# Antibody variants against a cytidylate kinase-like family protein

Target sequence: MSHRIITIEREYASGGREIGEMIAERLGIPCYNREILQMASERCNVSMDYLETAEEAAPKSFLYTLMLTSSPTRTIEENLPLSDKVYIIETNIIRELAEKGDCVIVGRCASYILRDLENLFNVFIYADTKSRSERAVQEYHVDERRVEAMLRKIDKRRETFYSINTGGNWYDKDNYHLCLNSGALGLELCADIVVETAKKTIY

Starting antibody Fv, numbered sequentially along each chain: VH: QVQLVQSGAEVKKPGSSVKVSCKASGGTFDRYANHWVRQAPGQGLEWIGRITTRRGMTNYNQKFKGRATITADKSTSTAYMELSSLRSEDTAVYYCARIASPLTIIFAYWGQGTLVTVSS VL: QIQLTQSPSSLSASVGDRVTITCSASSSIFELYWYQQKPGKAPKAWIYYGSNLESGVPSRFSGSGSGTDYTLTISSLQPEDFATYYCQQDKFPQRTFGGGTKVEIK

Predicted starting complex, target first:
């Protein structure tokens, strides 16, 4: 029996996380986003703050060595940068979730990690700068004077994370089965499109 | 238990094409991508490409792009690899391969291999 | 793309010997796999993620390494271990194999 796995990559403040949650609700399946990092934190007995810093190539530390006790399905070597160890731990978690059941996974290079699965549907959510700025200010309470810099900073962080860990290009349309402009379509329609398309292309 | 059964050995002339088949049994044909790997006599392993069978999406080793065509027929649980413009250095055993689990990502299932001999 | 260089290309050893095979990547990788192949047979999955043994692989086998440098070790060589061992990596854009290490009886 094949599990239905939907992955969401997204520009910051495009509403990609929200769309992922809508898809999951409409299909009656779990949606994973920050839960993956929290599971990694628990698995390594390290704070979320340290792990978020590690995804930005944080300096070596003694906590770095403790992460070597990680996944039963993977050995973490002590010479790897902390960001590499976080990626490996998250990779194990993502693969375990995909084996366990149907789900939506937001970010974390899931489209690449799960690329050998047939019943996989990879989606990229983007939007114009104006739409993203409005969402970031109004819903995420980002300072209006800094919002455009924040958009660039977070998108660059996601692009760098993907590129370092996969060797690929995050924005490459060939990574995805469907790319949707949420600024033009709205979140509800994006979720509807993904749900209906997934029903016809994955089982 | 998945089994991959390949078509029989072939002898071909330079400049011609060959199409090797790989039939899956055990009920998981359309769960994981089908890969093709070759091994020239006395040489190592070389990845050719893969296909996802439901969408027919392919990825190829750049070395074979333009000459290799990987296809699948879900109704018969069979994948195919066609190699055109054959040369003597294409003489090799051609394998199909698949993963068993997303947890390991190693090729756990291999076909028995198909010897393709290219000679004048 | 990432190139894998195995060393040595071949070796001769006696039953009971400790054997070490290396695999070096041209740039850092996260996921390295090992296969065992006997003449006339398809490769068999042997070690995944650098150090995890596939089902049925004897405990005398071990894998280690990270980044660019990986090893496969056989602690006490047995007659059934005479084979060729290949490393493989899976980082984008394409999968690549090492050139193989043939382990022969002395």
């Amino acid at each position: 029996m094949s599990h239905r796995i939907i992955t969401i990559e997204r520009e910051y403040a495009s509403g990609g996380r929200e769309i992922g949650e809508m898809i999951a609700e409409r299909l009656g399946i779990p949606c994973y986003n920050r839960e993956i990092l929290q599971m990694a934190s628990e698995r390594c007995n390290v704070s979320m703050d340290y792990l978020e810093t590690a995804e930005e190539a944080a300096p070596k530390s003694f906590l770095y060595t403790l992460m070597l006790t990680s996944s039963p399905t993977r050995t973490i070597e002590e010479n790897l940068p902390l960001s590499d160890k976080v990626y490996i731990i998250e990779t194990n978690i993502i693969r375990e979730l995909a084996e366990k059941g149907d789900c939506v996974i937001v970010g974390r290079c899931a489209s690449y990690i799960l690329r050998d699965l047939e019943n996989l549907f990879n989606v990229f959510i983007y939007a114009d700068t104006k739409s993203r700025s409005e969402r970031a200010v109004q819903e995420y309470h980002v300072d209006e004077r800094r919002v455009e810099a924040m958009l660039r900073k977070i998108d660059k962080r996601r692009e760098t994370f993907y590129s370092i860990n996969t060797g690929g290009n995050w924005y490459d349309k060939d990574n995805y089965h469907l790319c949707l402009n949420s600024g033009a379509l709205g979140l509800e329609l994006c979720a509807d499109i993904v749900v209906e398309t997934a029903k016809k292309t994955i089982y | 238990q998945v089994q991959l059964v390949q078509s029989g050995a072939e002898v071909k002339k330079p400049g011609s094409s060959v199409k090797v088949s790989c039939k899956a049994s055990g009920g998981t044909f359309d769960r994981y991508a089908n890969h093709w790997v070759r091994q020239a006599p006395g040489q190592g392993l070389e990845w050719i490409g893969r296909i996802t069978t439901r969408r027919g999406m392919t990825n190829y080793n750049q070395k074979f792009k333009g000459r290799a065509t990987i296809t699948a027929d879900k109704s018969t649980s069979t994948a195919y690899m066609e190699l055109s413009s054959l040369r003597s250095e294409d003489t090799a055993v051609y394998y199909c391969a698949r993963i068993a689990s997303p947890l390991t990502i190693i090729f756990a299932y291999w076909g028995q291999g198909t010897l393709v001999t290219v000679s004048s | 793309q990432i190139q894998l260089t195995q060393s040595p290309s071949s070796l001769s050893a006696s039953v009971g010997d400790r054997v070490t095979i290396t695999c070096s990547a041209s740039s850092s990788i996260f996921e390295l796999y090992w296969y065992q192949q006997k003449p006339g047979k398809a490769p068999k999955a042997w070690i995944y993620y650098g150090s995890n043994l596939e089902s049925g692989v004897p405990s005398r086998f071990s894998g280690s390494g990270s980044g660019t440098d990986y090893t496969l070790t056989i602690s006490s060589l047995q007659p059934e271990d005479f084979a060729t061992y290949y490393c493989q990596q899976d980082k984008f854009p394409q999968r690549t194999f090492g050139g193989g290490t043939k382990v022969e009886i002395k």

All structures and binding outcomes here are computed predictions, unconfirmed by measurement.

## Step 1: heavy-chain D30N / light-chain F30I

Q: Heavy-chain D30 grazes target E118; light-chain F30 rests against target D84, Y87 and I88. Is complex formation favoured or disfavoured by D30N/F30I?

A: Disfavoured, by prediction, so the start remains the running best. Both replacements keep their partners, but light-chain E31 loses its salt bridge to target R74, a possible cause.

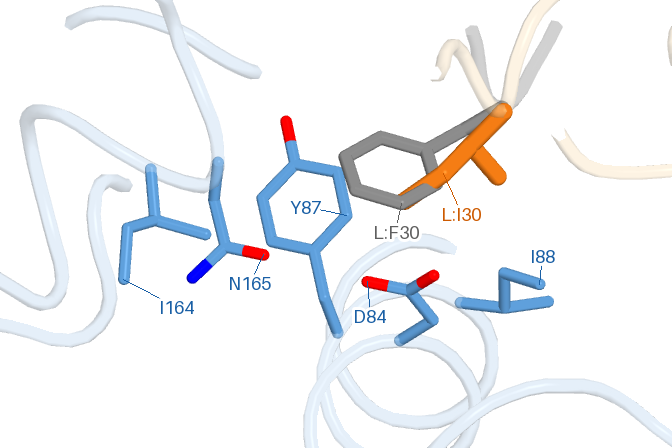
Light-chain F30I, old side chain gray and new orange, beside target D84, Y87 and I88 in blue. Here and below, any dashes link polar atoms that lie close in one sampled model; the description keeps to bonds found in a majority of the models.

## Step 2: heavy-chain L103E / light-chain F30Y

Q: Heavy-chain L103 touches target R95, E96 and E99; light-chain F30 touches target D84, Y87 and I88. What does L103E/F30Y do to affinity?

A: It sharply reduces predicted affinity and is dropped. No reliable complex emerges; the acidic neighbours may repel glutamate.

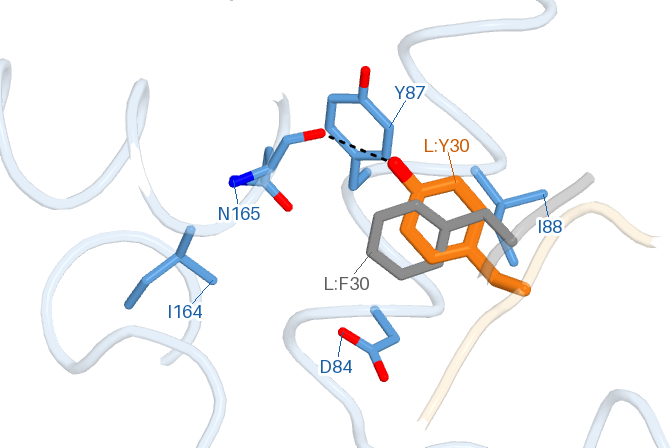
Light-chain F30Y with target D84, Y87 and I88.

## Step 3: heavy-chain Y32H/T53R

Q: Y32 leans on target L117, and T53 hydrogen-bonds to target E118. Is binding diminished in the Y32H/T53R variant?

A: Yes, predicted binding falls greatly, and the start stays. The antibody's placement is uncertain; arginine may not fit threonine's space.

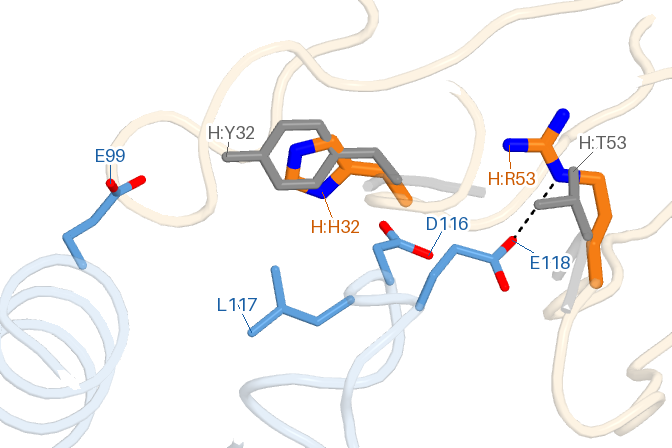
Heavy-chain Y32H/T53R with target L117 and E118.

## Step 4: heavy-chain R31N/H35F

Q: R31 pairs backbones with target E118, and H35 hydrogen-bonds to target D116. Is R31N/H35F worth synthesizing for tighter binding?

A: No, it is predicted to bind far worse and is discarded. The modelled arrangement is unreliable, but phenylalanine's inability to supply histidine's bond may matter.

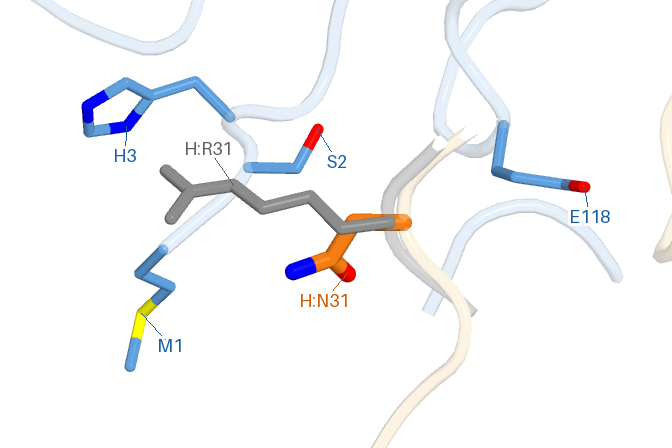
Heavy-chain R31N with target S2 and E118.

## Step 5: heavy-chain R55S / light-chain P93F

Q: Heavy-chain R55 hydrogen-bonds to target E118, L120 and T201 and touches H177; light-chain P93 has no steady partner. Is R55S/P93F beneficial for engagement?

A: Yes, it is predicted to help and becomes the running best. S55 keeps only target H177, while F93 meets target Y112 and R115. That aromatic packing may outweigh the lost bonds, though neither change is tested alone.

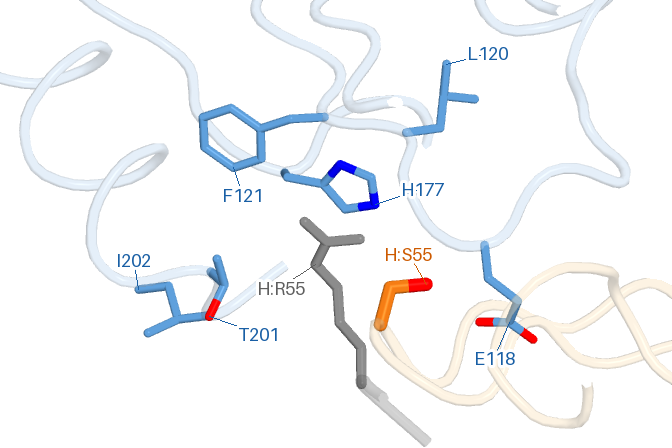
Heavy-chain R55S with target E118, L120, H177 and T201.

## Step 6: heavy-chain T53P / light-chain F92R

Q: Heavy-chain T53 hydrogen-bonds to target E118; light-chain F92 bonds through its backbone to target Y112 and covers N165, T166 and G167. After T53P/F92R, how well does the antibody bind?

A: Less well, by prediction, so neither is kept. R92 adds a bond to target I164's backbone, but P53 only brushes target E118. Proline cannot donate hydrogen bonds, a plausible cost.

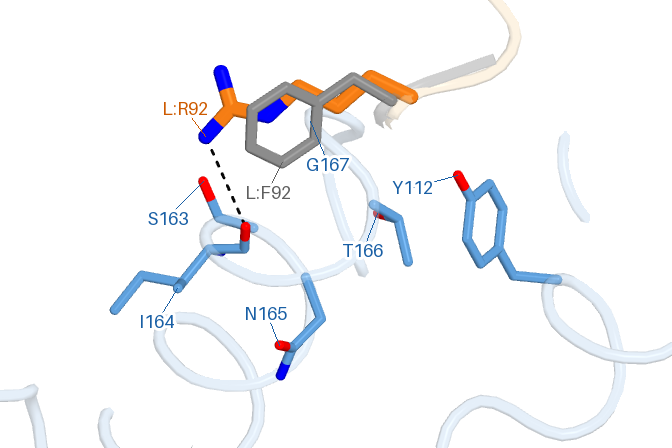
Light-chain F92R with target Y112, I164 and T166.

## Step 7: heavy-chain R50K/I105L

Q: R50 bonds to target R115's backbone and salt-bridges target D116; I105 touches target R95. Does R50K/I105L favour or disfavour complex formation?

A: Formation is computed to be strongly disfavoured, and the pair is dropped. These contacts survive and explain little, although K50's charge now sits near positive target R115.

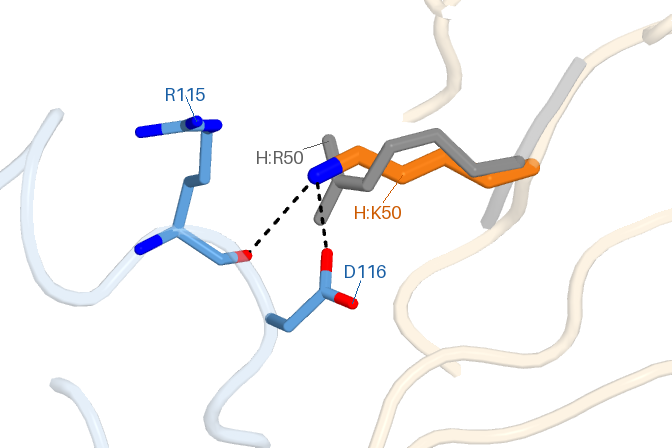
Heavy-chain R50K with target R115 and D116.

## Step 8: heavy-chain M57R / light-chain F30A

Q: Heavy-chain M57 lies against target N175 and H177, and light-chain F30 against target D84, Y87 and I88. What does M57R/F30A do to affinity?

A: It raises predicted affinity, giving a new running best. R57 hydrogen-bonds to target D174's backbone, and A30 still reaches target Y87 and I88. Arginine may suit that exposed backbone, while the ring seems dispensable.

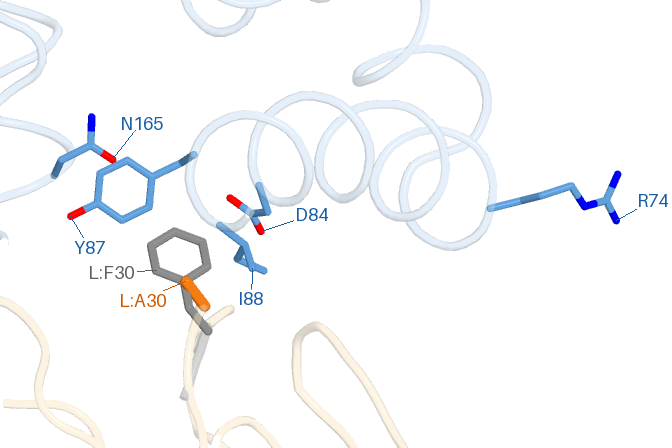
Light-chain F30A with target D84, Y87 and I88.

## Step 9: heavy-chain H35A / light-chain Y33F

Q: Heavy-chain H35 hydrogen-bonds to target D116; light-chain Y33 skims target R95. Is binding diminished in the H35A/Y33F variant?

A: Yes, severely in the prediction, and the running best stands. Neither replacement holds a steady contact, probably leaving target D116 short of a partner.

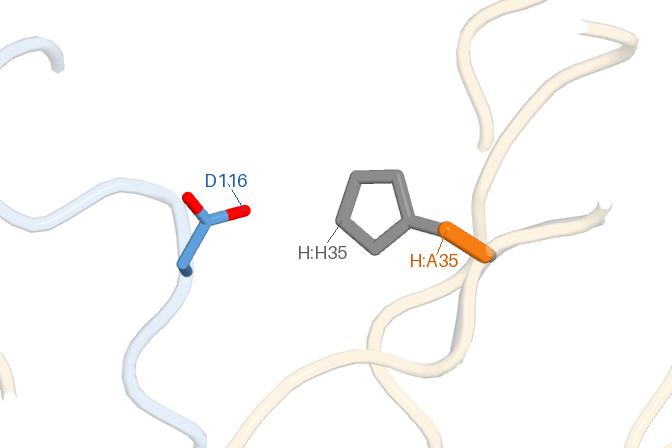
Heavy-chain H35A with target D116.

## Step 10: heavy-chain D30N/S55F

Q: D30 and S55 only brush target E118 and Y203, respectively. Is D30N/S55F worth synthesizing for tighter binding?

A: Likely so: predicted binding improves, and both join the running best. N30 remains peripheral, while F55 settles against target F121, H177, T201 and I202. Covering this largely hydrophobic patch plausibly helps, though the changes are not separated.

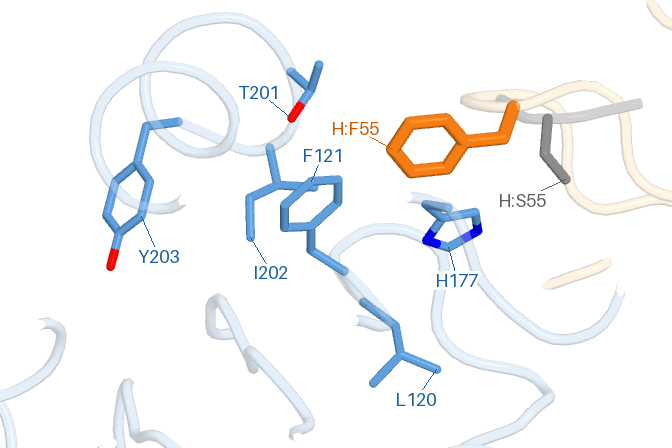
Heavy-chain S55F with target F121, H177, T201 and I202.

## Step 11: heavy-chain T52L / light-chain Y49R

Q: Heavy-chain T52 touches target E118; light-chain Y49 hydrogen-bonds to target N92 and R95. Can T52L/Y49R be regarded as beneficial?

A: No, it is predicted to make little difference and is not kept. L52 adds contact with target D116; R49 keeps target N92 but approaches positive target R95. Gains and losses may cancel.

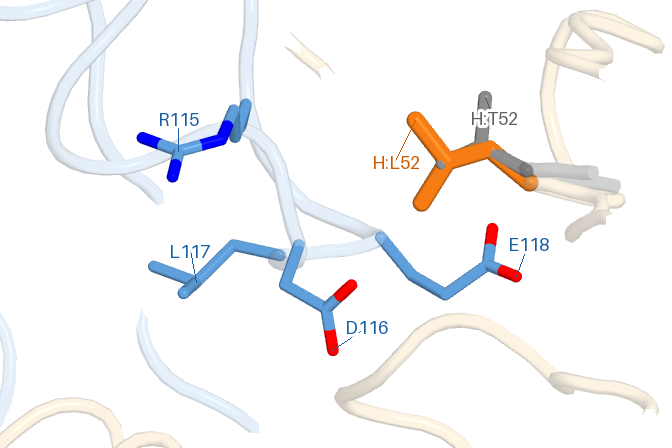
Heavy-chain T52L with target D116 and E118.

## Step 12: heavy-chain R54S/I99L

Q: R54 hydrogen-bonds to target E118, N119 and T201 and touches I202; I99 contacts target D116. After R54S/I99L, how well does the antibody bind?

A: Far less well, by prediction, so both are dropped. L99 retains its contact, but S54 holds only target E118, suggesting that arginine's reach matters.

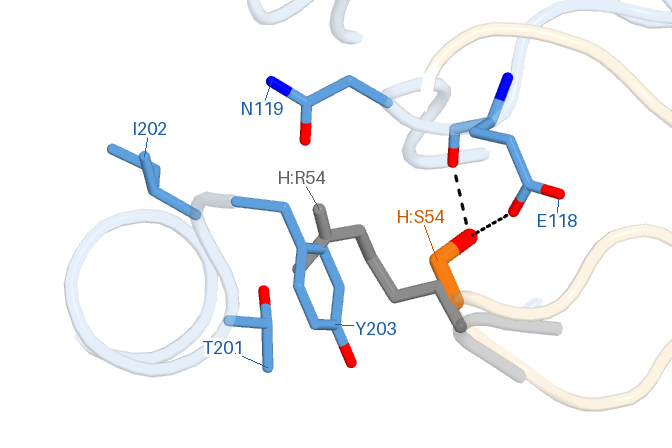
Heavy-chain R54S with target E118, N119 and T201.

## Step 13: heavy-chain F55Y / light-chain E31D

Q: Heavy-chain F55 covers target F121, H177, T201 and I202; light-chain E31 salt-bridges target R95. Is complex formation favoured or disfavoured by F55Y/E31D?

A: Disfavoured in the model, so the running best stays. D31 bridges target R74 and R95. Y55 bonds to target L120's backbone but loses F121 and I202; its hydroxyl may displace the ring.

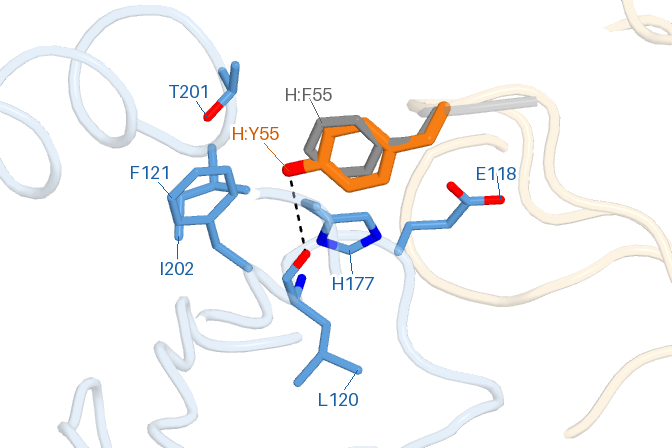
Heavy-chain F55Y with target L120, F121 and I202.

## Step 14: heavy-chain R31V/A33Y

Q: R31 touches target S2 and pairs backbones with target E118; A33 nestles against target D116, also pairing backbones. What does R31V/A33Y do to affinity?

A: It greatly lowers expected affinity and is set aside. No dependable structure results; tyrosine may be too bulky here.

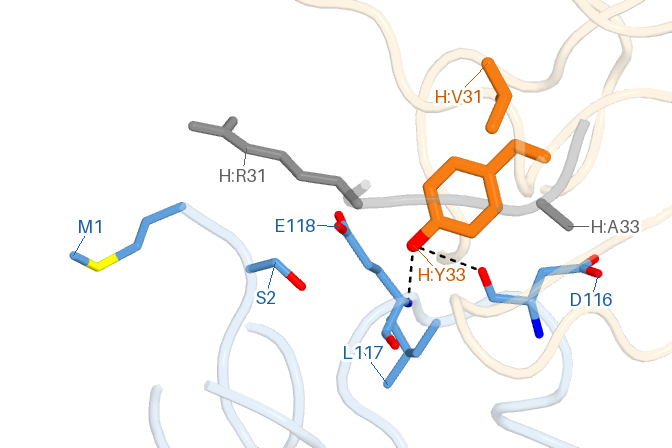
Heavy-chain R31V/A33Y with target S2, D116 and E118.

## Step 15: heavy-chain R54F/T104V

Q: R54 hydrogen-bonds to target E118, N119 and T201; T104 grazes target R95. Is binding diminished in the R54F/T104V variant?

A: Yes, modelled binding drops steeply, and neither is kept. V104 has no steady contact. F54 keeps its backbone bond and touches target T201 and Y203, apparently a poor substitute for arginine's hydrogen bonds.

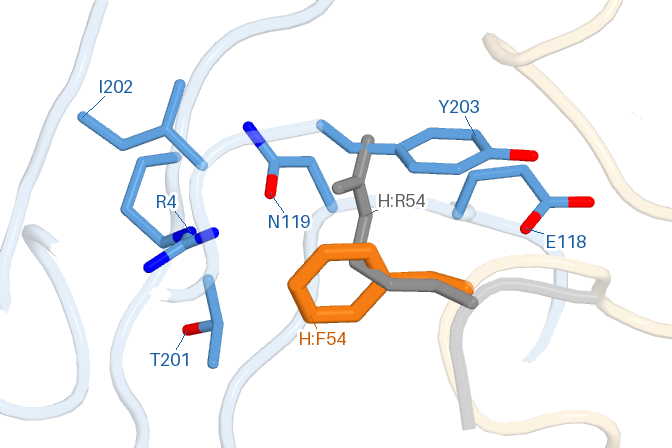
Heavy-chain R54F with target N119, T201 and Y203.

## What this target wants

The overall best comes from step 10, carries heavy-chain D30N/R55F/M57R and light-chain F30A/P93F, and is predicted to bind far better than the start.

Its sequence: VH: QVQLVQSGAEVKKPGSSVKVSCKASGGTFNRYANHWVRQAPGQGLEWIGRITTRFGRTNYNQKFKGRATITADKSTSTAYMELSSLRSEDTAVYYCARIASPLTIIFAYWGQGTLVTVSS VL: QIQLTQSPSSLSASVGDRVTITCSASSSIAELYWYQQKPGKAPKAWIYYGSNLESGVPSRFSGSGSGTDYTLTISSLQPEDFATYYCQQDKFFQRTFGGGTKVEIK

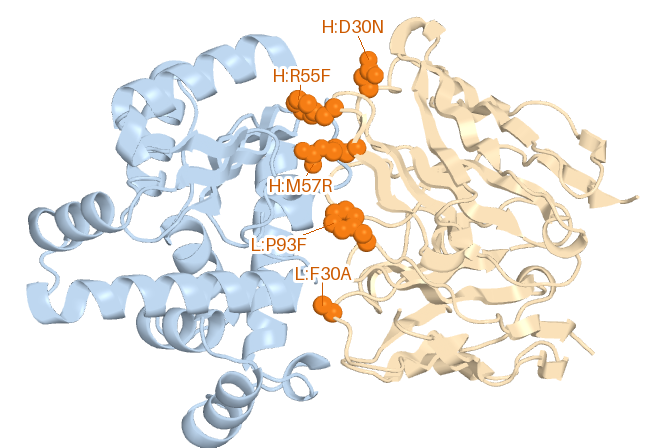
The whole complex, target pale blue and antibody pale orange, with side chains differing from the start as orange spheres.

The predictions favour a polar grip on the target loop from R115 to N119. Heavy-chain H35 and R50 and light-chain R95 engage target D116, heavy-chain T53 and R54 hydrogen-bond to target E118, and light-chain D90 salt-bridges target R115.

Around that core, they favour phenylalanine at heavy-chain 55 and light-chain 93 for packing, and arginine at heavy-chain 57 to reach the target backbone. Alanine suffices at light-chain 30.

They argue against bulk at heavy-chain 33, lost hydrogen bonds at heavy-chain 35, 53 and 54, and an acid at heavy-chain 103. Even conservative heavy-chain R50K and F55Y appear in variants predicted to bind worse. Because every step pairs two changes, these single-position preferences remain inferences.